# Fitting a minibinder to a YrhB domain

How do you grip a surface that mixes greasy side chains with the exposed backbone of a loop? Hydrophobic groups favor burial, while backbone polar groups pay a price for losing water unless they find another partner. This site on a YrhB domain-containing protein from Achromobacter posed that problem for a 69-residue minibinder.

Target sequence: MDIDEARAVAEFYIAENMHPALQDSYIIVDDGVIVTRVGWYFPYQSRAYMETGNIDFALVGNWPIFVGIDGSCSGGAIPDLRVK

Starting binder: SERERKIRRLRRILERAASELEAAEGVTVEISEEDALKIIKKLIDGSDKMSDEEILAFLRWFLFINMPR

Predicted starting complex, target first:
């Protein structure tokens, strides 16, 4: 599985498990993706926040979606950020 | 009150996160006091299950992804 396939898995996970406001969506923040030997951590955020800077829309406390090279997918994955 | 204590804890950690990011990236992290309080209030309920290190790591990451480049 490559990163593009993993990103699609994460997007599907968002669509199936998260419930943004009708006029909003949650998007992956590509600049914050963490690549490891066993998979990828995909951070995500409110599109409305990213487009407007209005903190009222911001997600805070939302750990990334992890997608393993084995095809596993889980939310709430806390990465080891000491490397970064 | 306990809520006020949690806000002070999170504010201190947010300030540390901003300072560490500024040092690491060589930039100025600008957050109004109003926005800082909103971030803190959004995190406060989940913070009971997080260590100070986890909170610091999340806030560094949150600020990093929102910085202009």
């Amino acid at each position: 599985m490559d990163i593009d396939e993993a990103r699609a898995v994460a997007e599907f996970y968002i669509a199936e498990n998260m419930h943004p406001a009708l006029q909003d969506s949650y998007i992956i923040v590509d600049d914050g993706v963490i690549v490891t030997r066993v998979g990828w951590y995909f951070p995500y955020q409110s599109r409305a926040y990213m487009e407007t800077g209005n903190i009222d829309f911001a997600l805070v406390g939302n750990w990334p979606i992890f997608v393993g090279i084995d095809g596993s997918c889980s939310g709430g994955a806390i990465p080891d950020l000491r490397v970064k | 009150s306990e809520r006020e204590r949690k806000i002070r804890r999170l504010r201190r950690i947010l300030e540390r996160a901003a300072s560490e990011l500024e040092a690491a990236e060589g930039v100025t992290v600008e957050i109004s006091e109003e926005d800082a309080l909103k971030i803190i209030k959004k995190l406060i309920d989940g913070s009971d299950k997080m260590s100070d290190e986890e909170i610091l790591a999340f806030l560094r990451w949150f600020l990093f992804i929102n910085m202009p480049r």

Every structure here was computed, and each mutation's effect was inferred from those predictions rather than measured.

Initially, the binder's second helix lay against target I55, D56, A58 and V60, while its third presented the aromatic residues F58, W61 and F62. Each mutant was made from the baseline, the best design up to that point.

## D35→Q/F64→L

D35→Q/F64→L made predicted binding essentially no different. Binder D35, in helix 2, had rested against target I55, which glutamine only grazed. In helix 3, leucine lost F64's faint contact with target D31. Neither contact appeared important, and the baseline stayed.

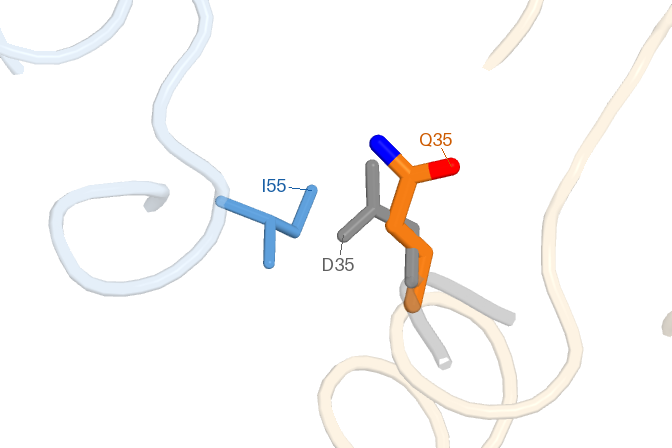
D35→Q beside target I55, with the old side chain gray, the new one orange and the target blue. Each close-up shows one of several predicted models, with close polar atoms joined by dashes; the text counts only contacts that most of the models share.

## K38→M/F62→T

With K38→M/F62→T, predicted binding went down sharply, and the binder could not be placed reliably. Binder K38 had formed a salt bridge with target D56, while F62 had nestled among target Y49, I55, A58 and V60. Methionine removed the charge and threonine the ring, so either loss could have been responsible.

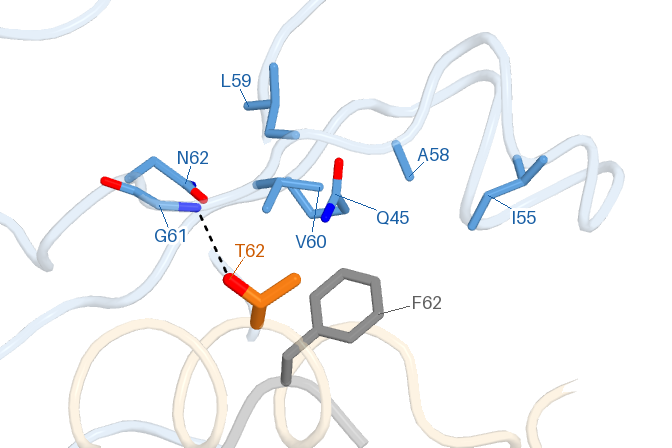
F62→T amid target Q45, I55 and A58 through N62.

## F62→I/N66→V

Swapping in F62→I/N66→V left a much weaker predicted binder with no dependable pose. Isoleucine kept binder position 62 hydrophobic but lacked the ring's reach, and valine could not reproduce N66's hydrogen bond to target Y49. Both are also beta-branched, which may have strained helix 3.

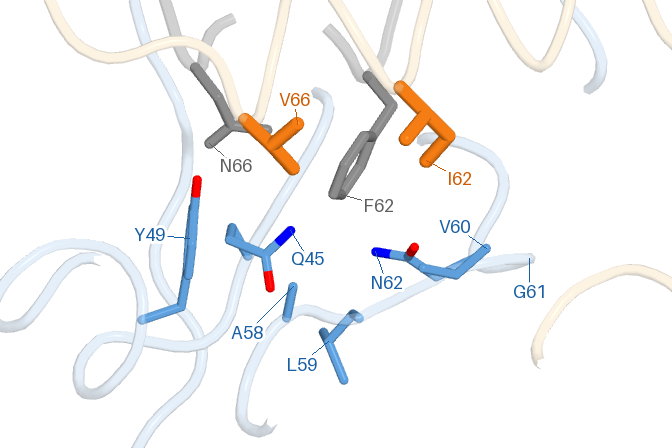
F62→I/N66→V with target Q45, Y49 and A58 through N62.

## K38→Y

Honestly, the K38→Y mutant looked like a big step backward in the model, which no longer settled on a pose. Here a single mutation was responsible. Lysine had laid its carbon chain against target I55 and paired its charge with target D56, a double job that a bulky, neutral tyrosine probably could not do.

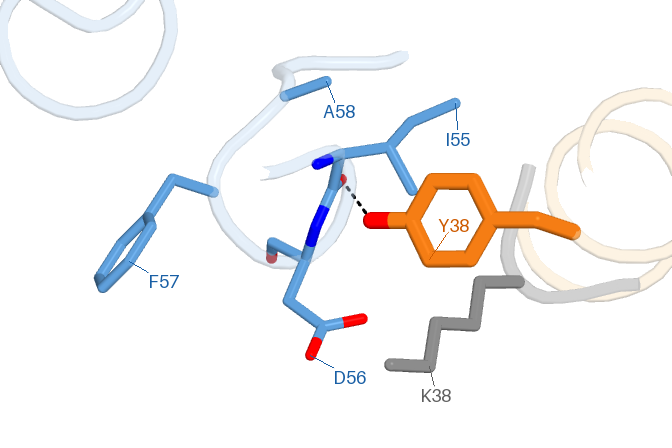
K38→Y near target I55, D56, F57 and A58.

## P68→K

After P68→K, the binder was predicted to bind much as before. Neither proline nor lysine, in the binder's tail, kept a lasting contact with the target, which plausibly explained the indifference. The baseline retained proline.

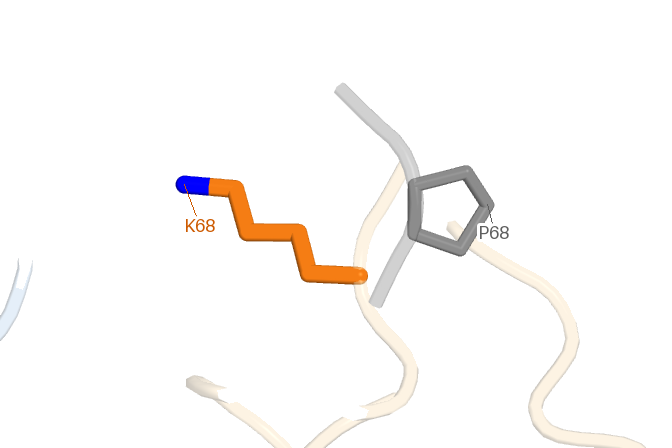
P68→K, with the old binder laid onto the new pose and no target residue close enough to draw.

## K42→R/F58→S/F62→V

K42→R/F58→S/F62→V made predicted binding far weaker and the pose uncertain. Binder K42 had hydrogen-bonded to the backbone of target D56 and A58, and F58 had covered target V60 through W63. Shrinking two aromatic residues removed much of the packing surface, although arginine's broader tip might also have fitted the backbone poorly.

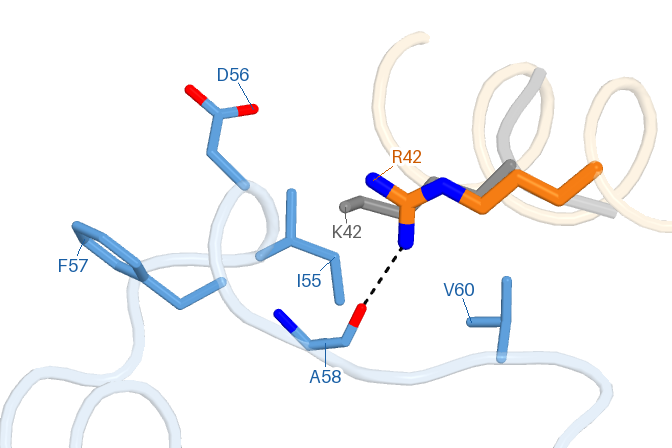
K42→R beside target I55 through A58 and V60.

## L43→V/W61→A

With L43→V/W61→A, computed binding fell steeply, leaving no convincing arrangement. Binder W61 had spread across target I34, P43, W63 and P64, a patch that alanine could hardly cover. That seemed the likelier cause, but shortening binder L43, which had touched target V60, was not tested separately.

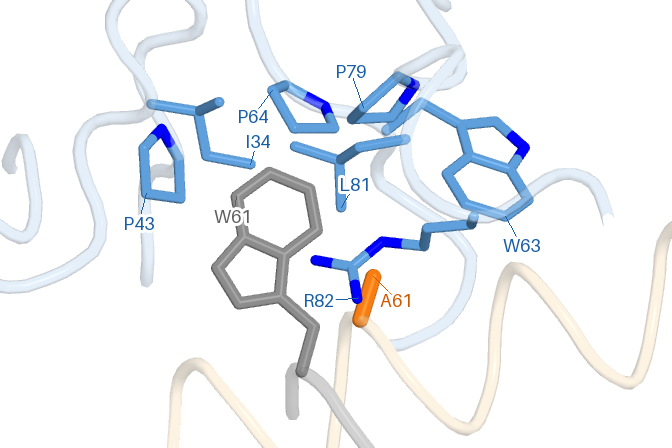
W61→A among target residues including I34, P43, W63 and P64.

## K42→S/N66→R

Introducing K42→S/N66→R left a far poorer predicted binder whose position was unresolved. Serine was probably too short to reach the target backbone as K42 had. Arginine, meanwhile, put a long, charged chain where the compact N66 had hydrogen-bonded to target Y49.

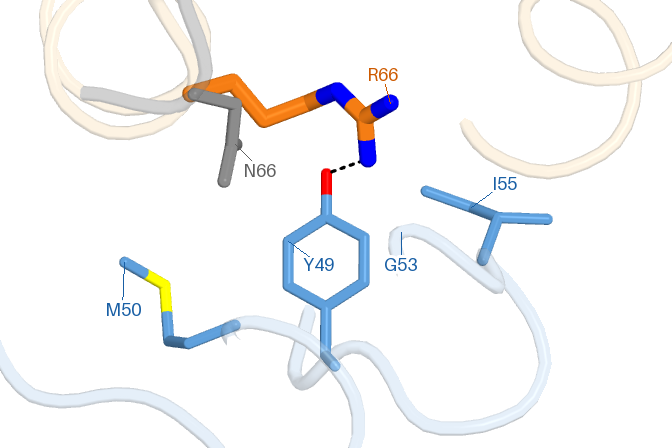
N66→R near target Y49, M50, G53 and I55.

## K38→R/L43→E/F64→M

The K38→R/L43→E/F64→M mutant looked like a major setback in the prediction, with no trustworthy pose. Arginine preserved the positive charge that had faced target D56, and binder F64 had only brushed target D31. Suspicion therefore fell on glutamate, which replaced leucine's greasy contact with target V60 with a charge, though the effects could not be separated.

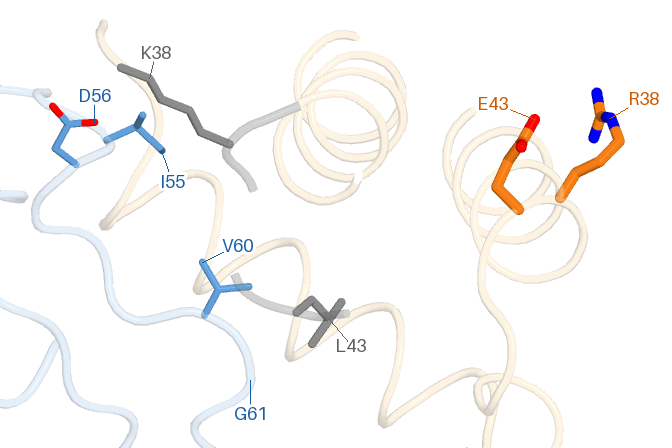
L43→E and K38→R, laid onto the earlier design's pose, with target I55, D56, V60 and G61.

## K38→Y/I39→F/I65→S

After K38→Y/I39→F/I65→S, the binder was expected to bind much more loosely, and its placement was unreliable. K38→Y had already done that alone. Phenylalanine might also have crowded target I55 and V60, where binder I39 had fitted, while serine removed the hydrophobic bulk that had met target V29.

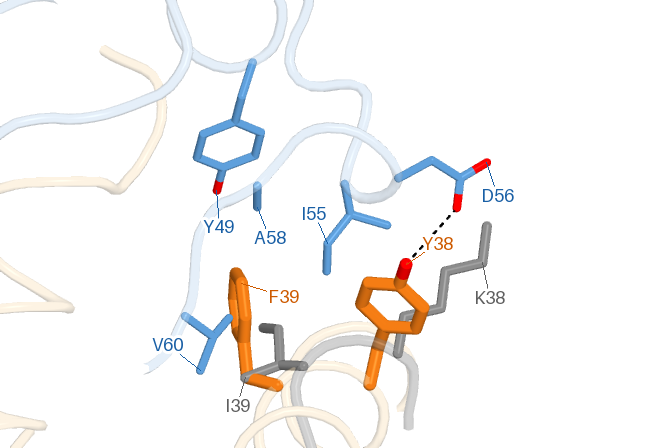
I39→F and K38→Y with target Y49, I55, D56, A58 and V60.

## L43→Y/F58→Q/F64→Y

L43→Y/F58→Q/F64→Y made predicted binding much stronger, and all three mutations entered the baseline. Binder Y43 kept leucine's contact with target V60. Q58 still met target G61 and W63 but gave up V60 and N62, and Y64 had no persistent partner.

Elsewhere, binder K38 gained a hydrogen bond to target N54 and packing against D56, and binder K42 added a hydrogen bond to the backbone of target I55. Binder M50 and A57 lost contact with target W63 and L81, respectively. Helix 2 may have seated better, but no single mutation could take the credit.

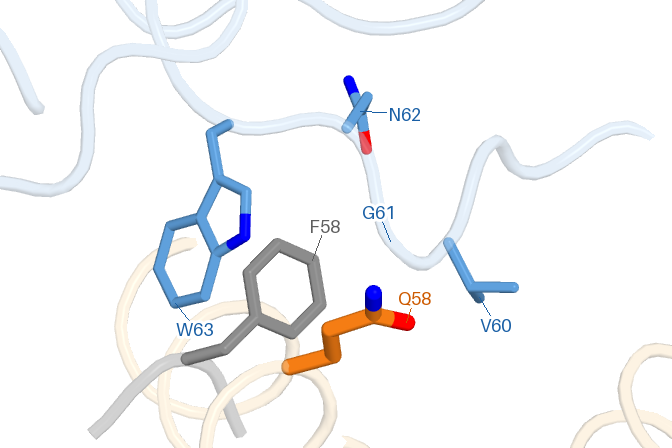
F58→Q against target V60, G61, N62 and W63.

## A24→V/Y43→W/Y64→R

With A24→V/Y43→W/Y64→R, modelled binding dropped far below the new baseline. Binder position 24, in helix 1, stayed off the interface, W43 still met target V60, and R64 skimmed target G32, I34 and L81. The clearest loss was indirect: binder K38 let go of target N54 and D56, salt bridge included. The larger ring or the new charge may have shifted the binder.

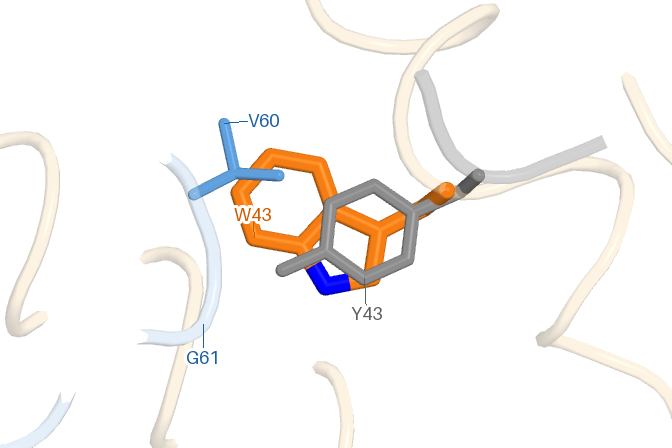
Y43→W beside target V60 and G61.

## K42→Q

Swapping in K42→Q left a much weaker binder in the prediction. Lysine had hydrogen-bonded to the backbone of target I55, D56 and A58. Glutamine lost the D56 bond, along with packing against I55 and A58, and a new contact between binder F62 and target L59 did not compensate. This cluster of carbonyls seemed to prefer a charged ammonium group to a neutral amide.

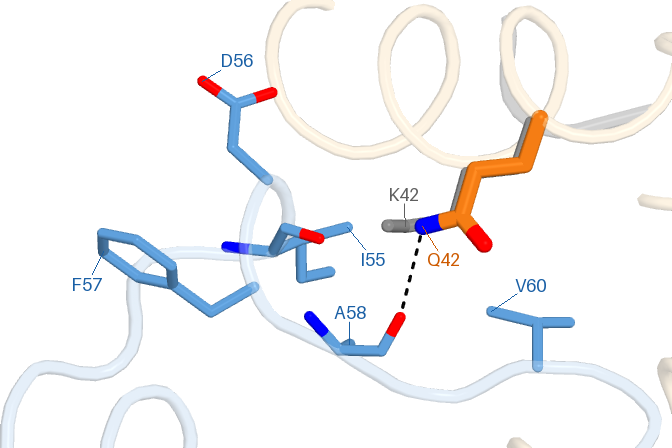
K42→Q with target I55 through A58 and V60.

## E25→D

Honestly, the E25→D mutant looked like a wash in the model. Binder E25, in helix 1, had only just reached target K84, and the shorter aspartate made no stable contact. There was apparently little to lose, and glutamate stayed.

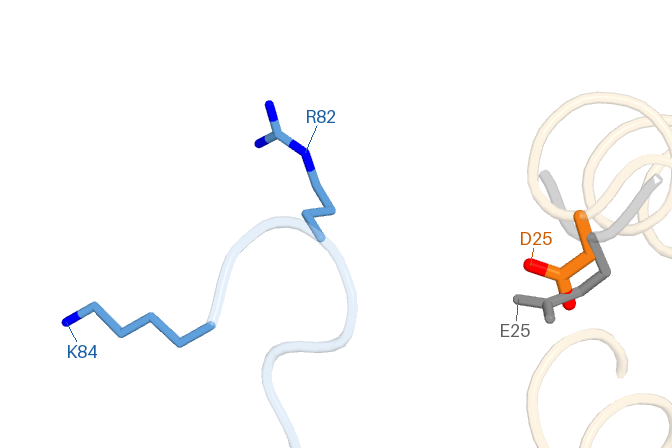
E25→D near target R82 and K84.

## N66→Q

After N66→Q, the binder was predicted to bind tighter, and this became the baseline. Glutamine still leaned on target Y49, though without asparagine's hydrogen bond in this structure. Binder F62 regained contact with target Y49, and binder R69 settled against target D31. The extra methylene may have let the end of helix 3 sit more comfortably.

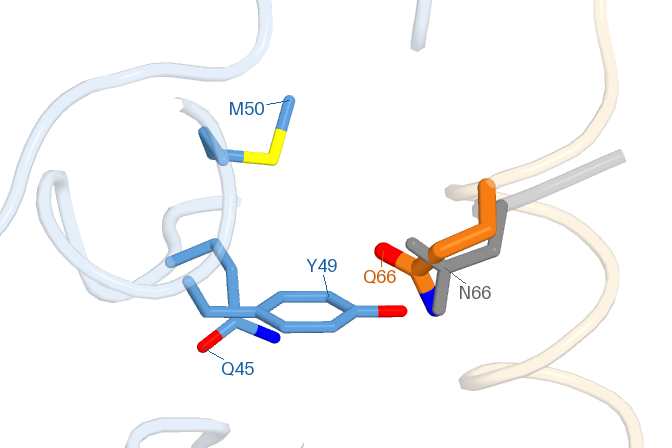
N66→Q beside target Q45, Y49 and M50.

## K41→L/Q58→R/Q66→L

K41→L/Q58→R/Q66→L made computed binding far weaker. Binder position 41, in helix 2, had no regular target partner either way, and L66 still touched target Y49. Binder R58, Y43 and W61 even gained hydrogen bonds to the backbone of target G61, V60 and N62, respectively.

However, binder K38 lost its hydrogen bond to target N54, K42 lost its bond to target I55, and W61 left target L81. Those losses may have outweighed the gains, but the contacts did not clearly explain so large a drop.

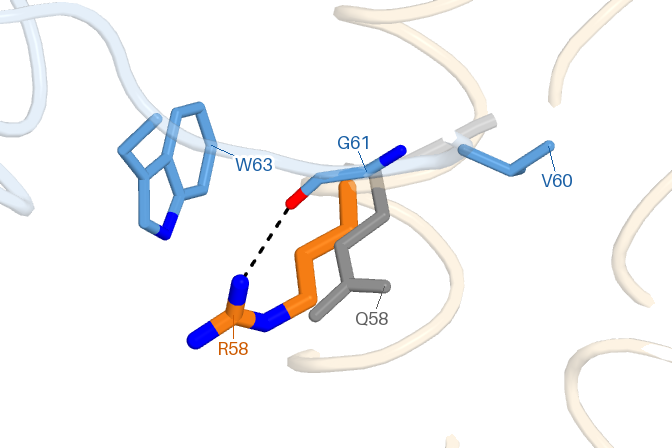
Q58→R with target V60, G61 and W63.

## V29→I

With V29→I, predicted binding stayed put. This binder loop position engaged the target with neither side chain, so the added carbon presumably had nothing to offer the interface. The mutation was not kept.

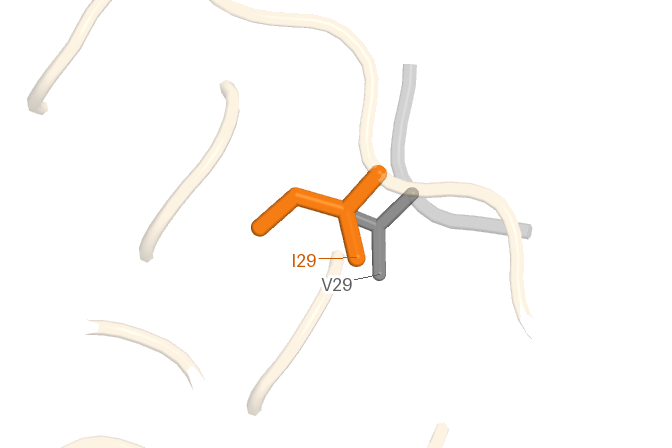
V29→I in the binder, with no target residue close enough to draw.

## Q58→R/I65→M

Swapping in Q58→R/I65→M left a stronger predicted binder, and both mutations were kept. Arginine retained glutamine's contacts with target G61 and W63 and added a hydrogen bond to the G61 backbone. Methionine covered target V29 and P43, as isoleucine had. Binder Y43 also hydrogen-bonded to the backbone of target V60, and binder E25 formed a salt bridge with target K84.

Neither mutation was tested alone. Still, R58 had made the same bond in the K41→L/Q58→R/Q66→L mutant, suggesting that the earlier drop involved one or both leucines.

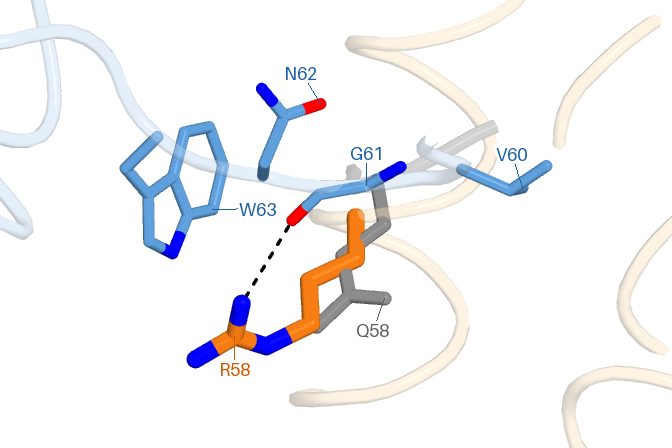
Q58→R against target V60, G61, N62 and W63.

## L43→Y/F58→R/F64→Y/I65→M/N66→Q together

That last mutant was the best overall, with a confidently modelled interface and far better predicted binding than the start. In its structure, binder Q66 did hydrogen-bond to target Y49, and Y64 rested against target K84.

Final binder: SERERKIRRLRRILERAASELEAAEGVTVEISEEDALKIIKKYIDGSDKMSDEEILARLRWFLYMQMPR

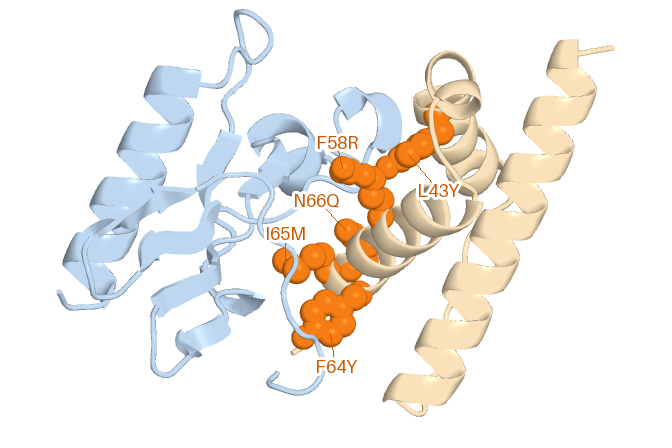
The whole final complex, with the target pale blue, the binder pale orange and side chains that differ from the start as orange spheres.

## What this target wants

On binder helix 2, the predictions favored two lysines, each supported by a single mutation: K38 beside target N54 and D56, and K42 against the backbone of target I55, D56 and A58. Around them, the best design covered target I55 with I39 and target V60 with Y43.

On helix 3, the evidence came mostly from combined mutations. It favored large aromatics, with W61 against target P43, W63 and P64, and F62 among target Y49, I55, A58 and V60. Binder position 58 did not need a ring and accommodated a long polar side chain reaching the backbone of target G61. A hydrophobic residue at 65 and glutamine at 66 completed the favored face, while the changes tried at binder positions 25, 29, 35 and 68 mattered little.

The predictions argued against replacing either lysine and, less directly, against shrinking W61 or F62, putting a negative charge beside target V60, or introducing leucines at binder positions 41 and 66 together.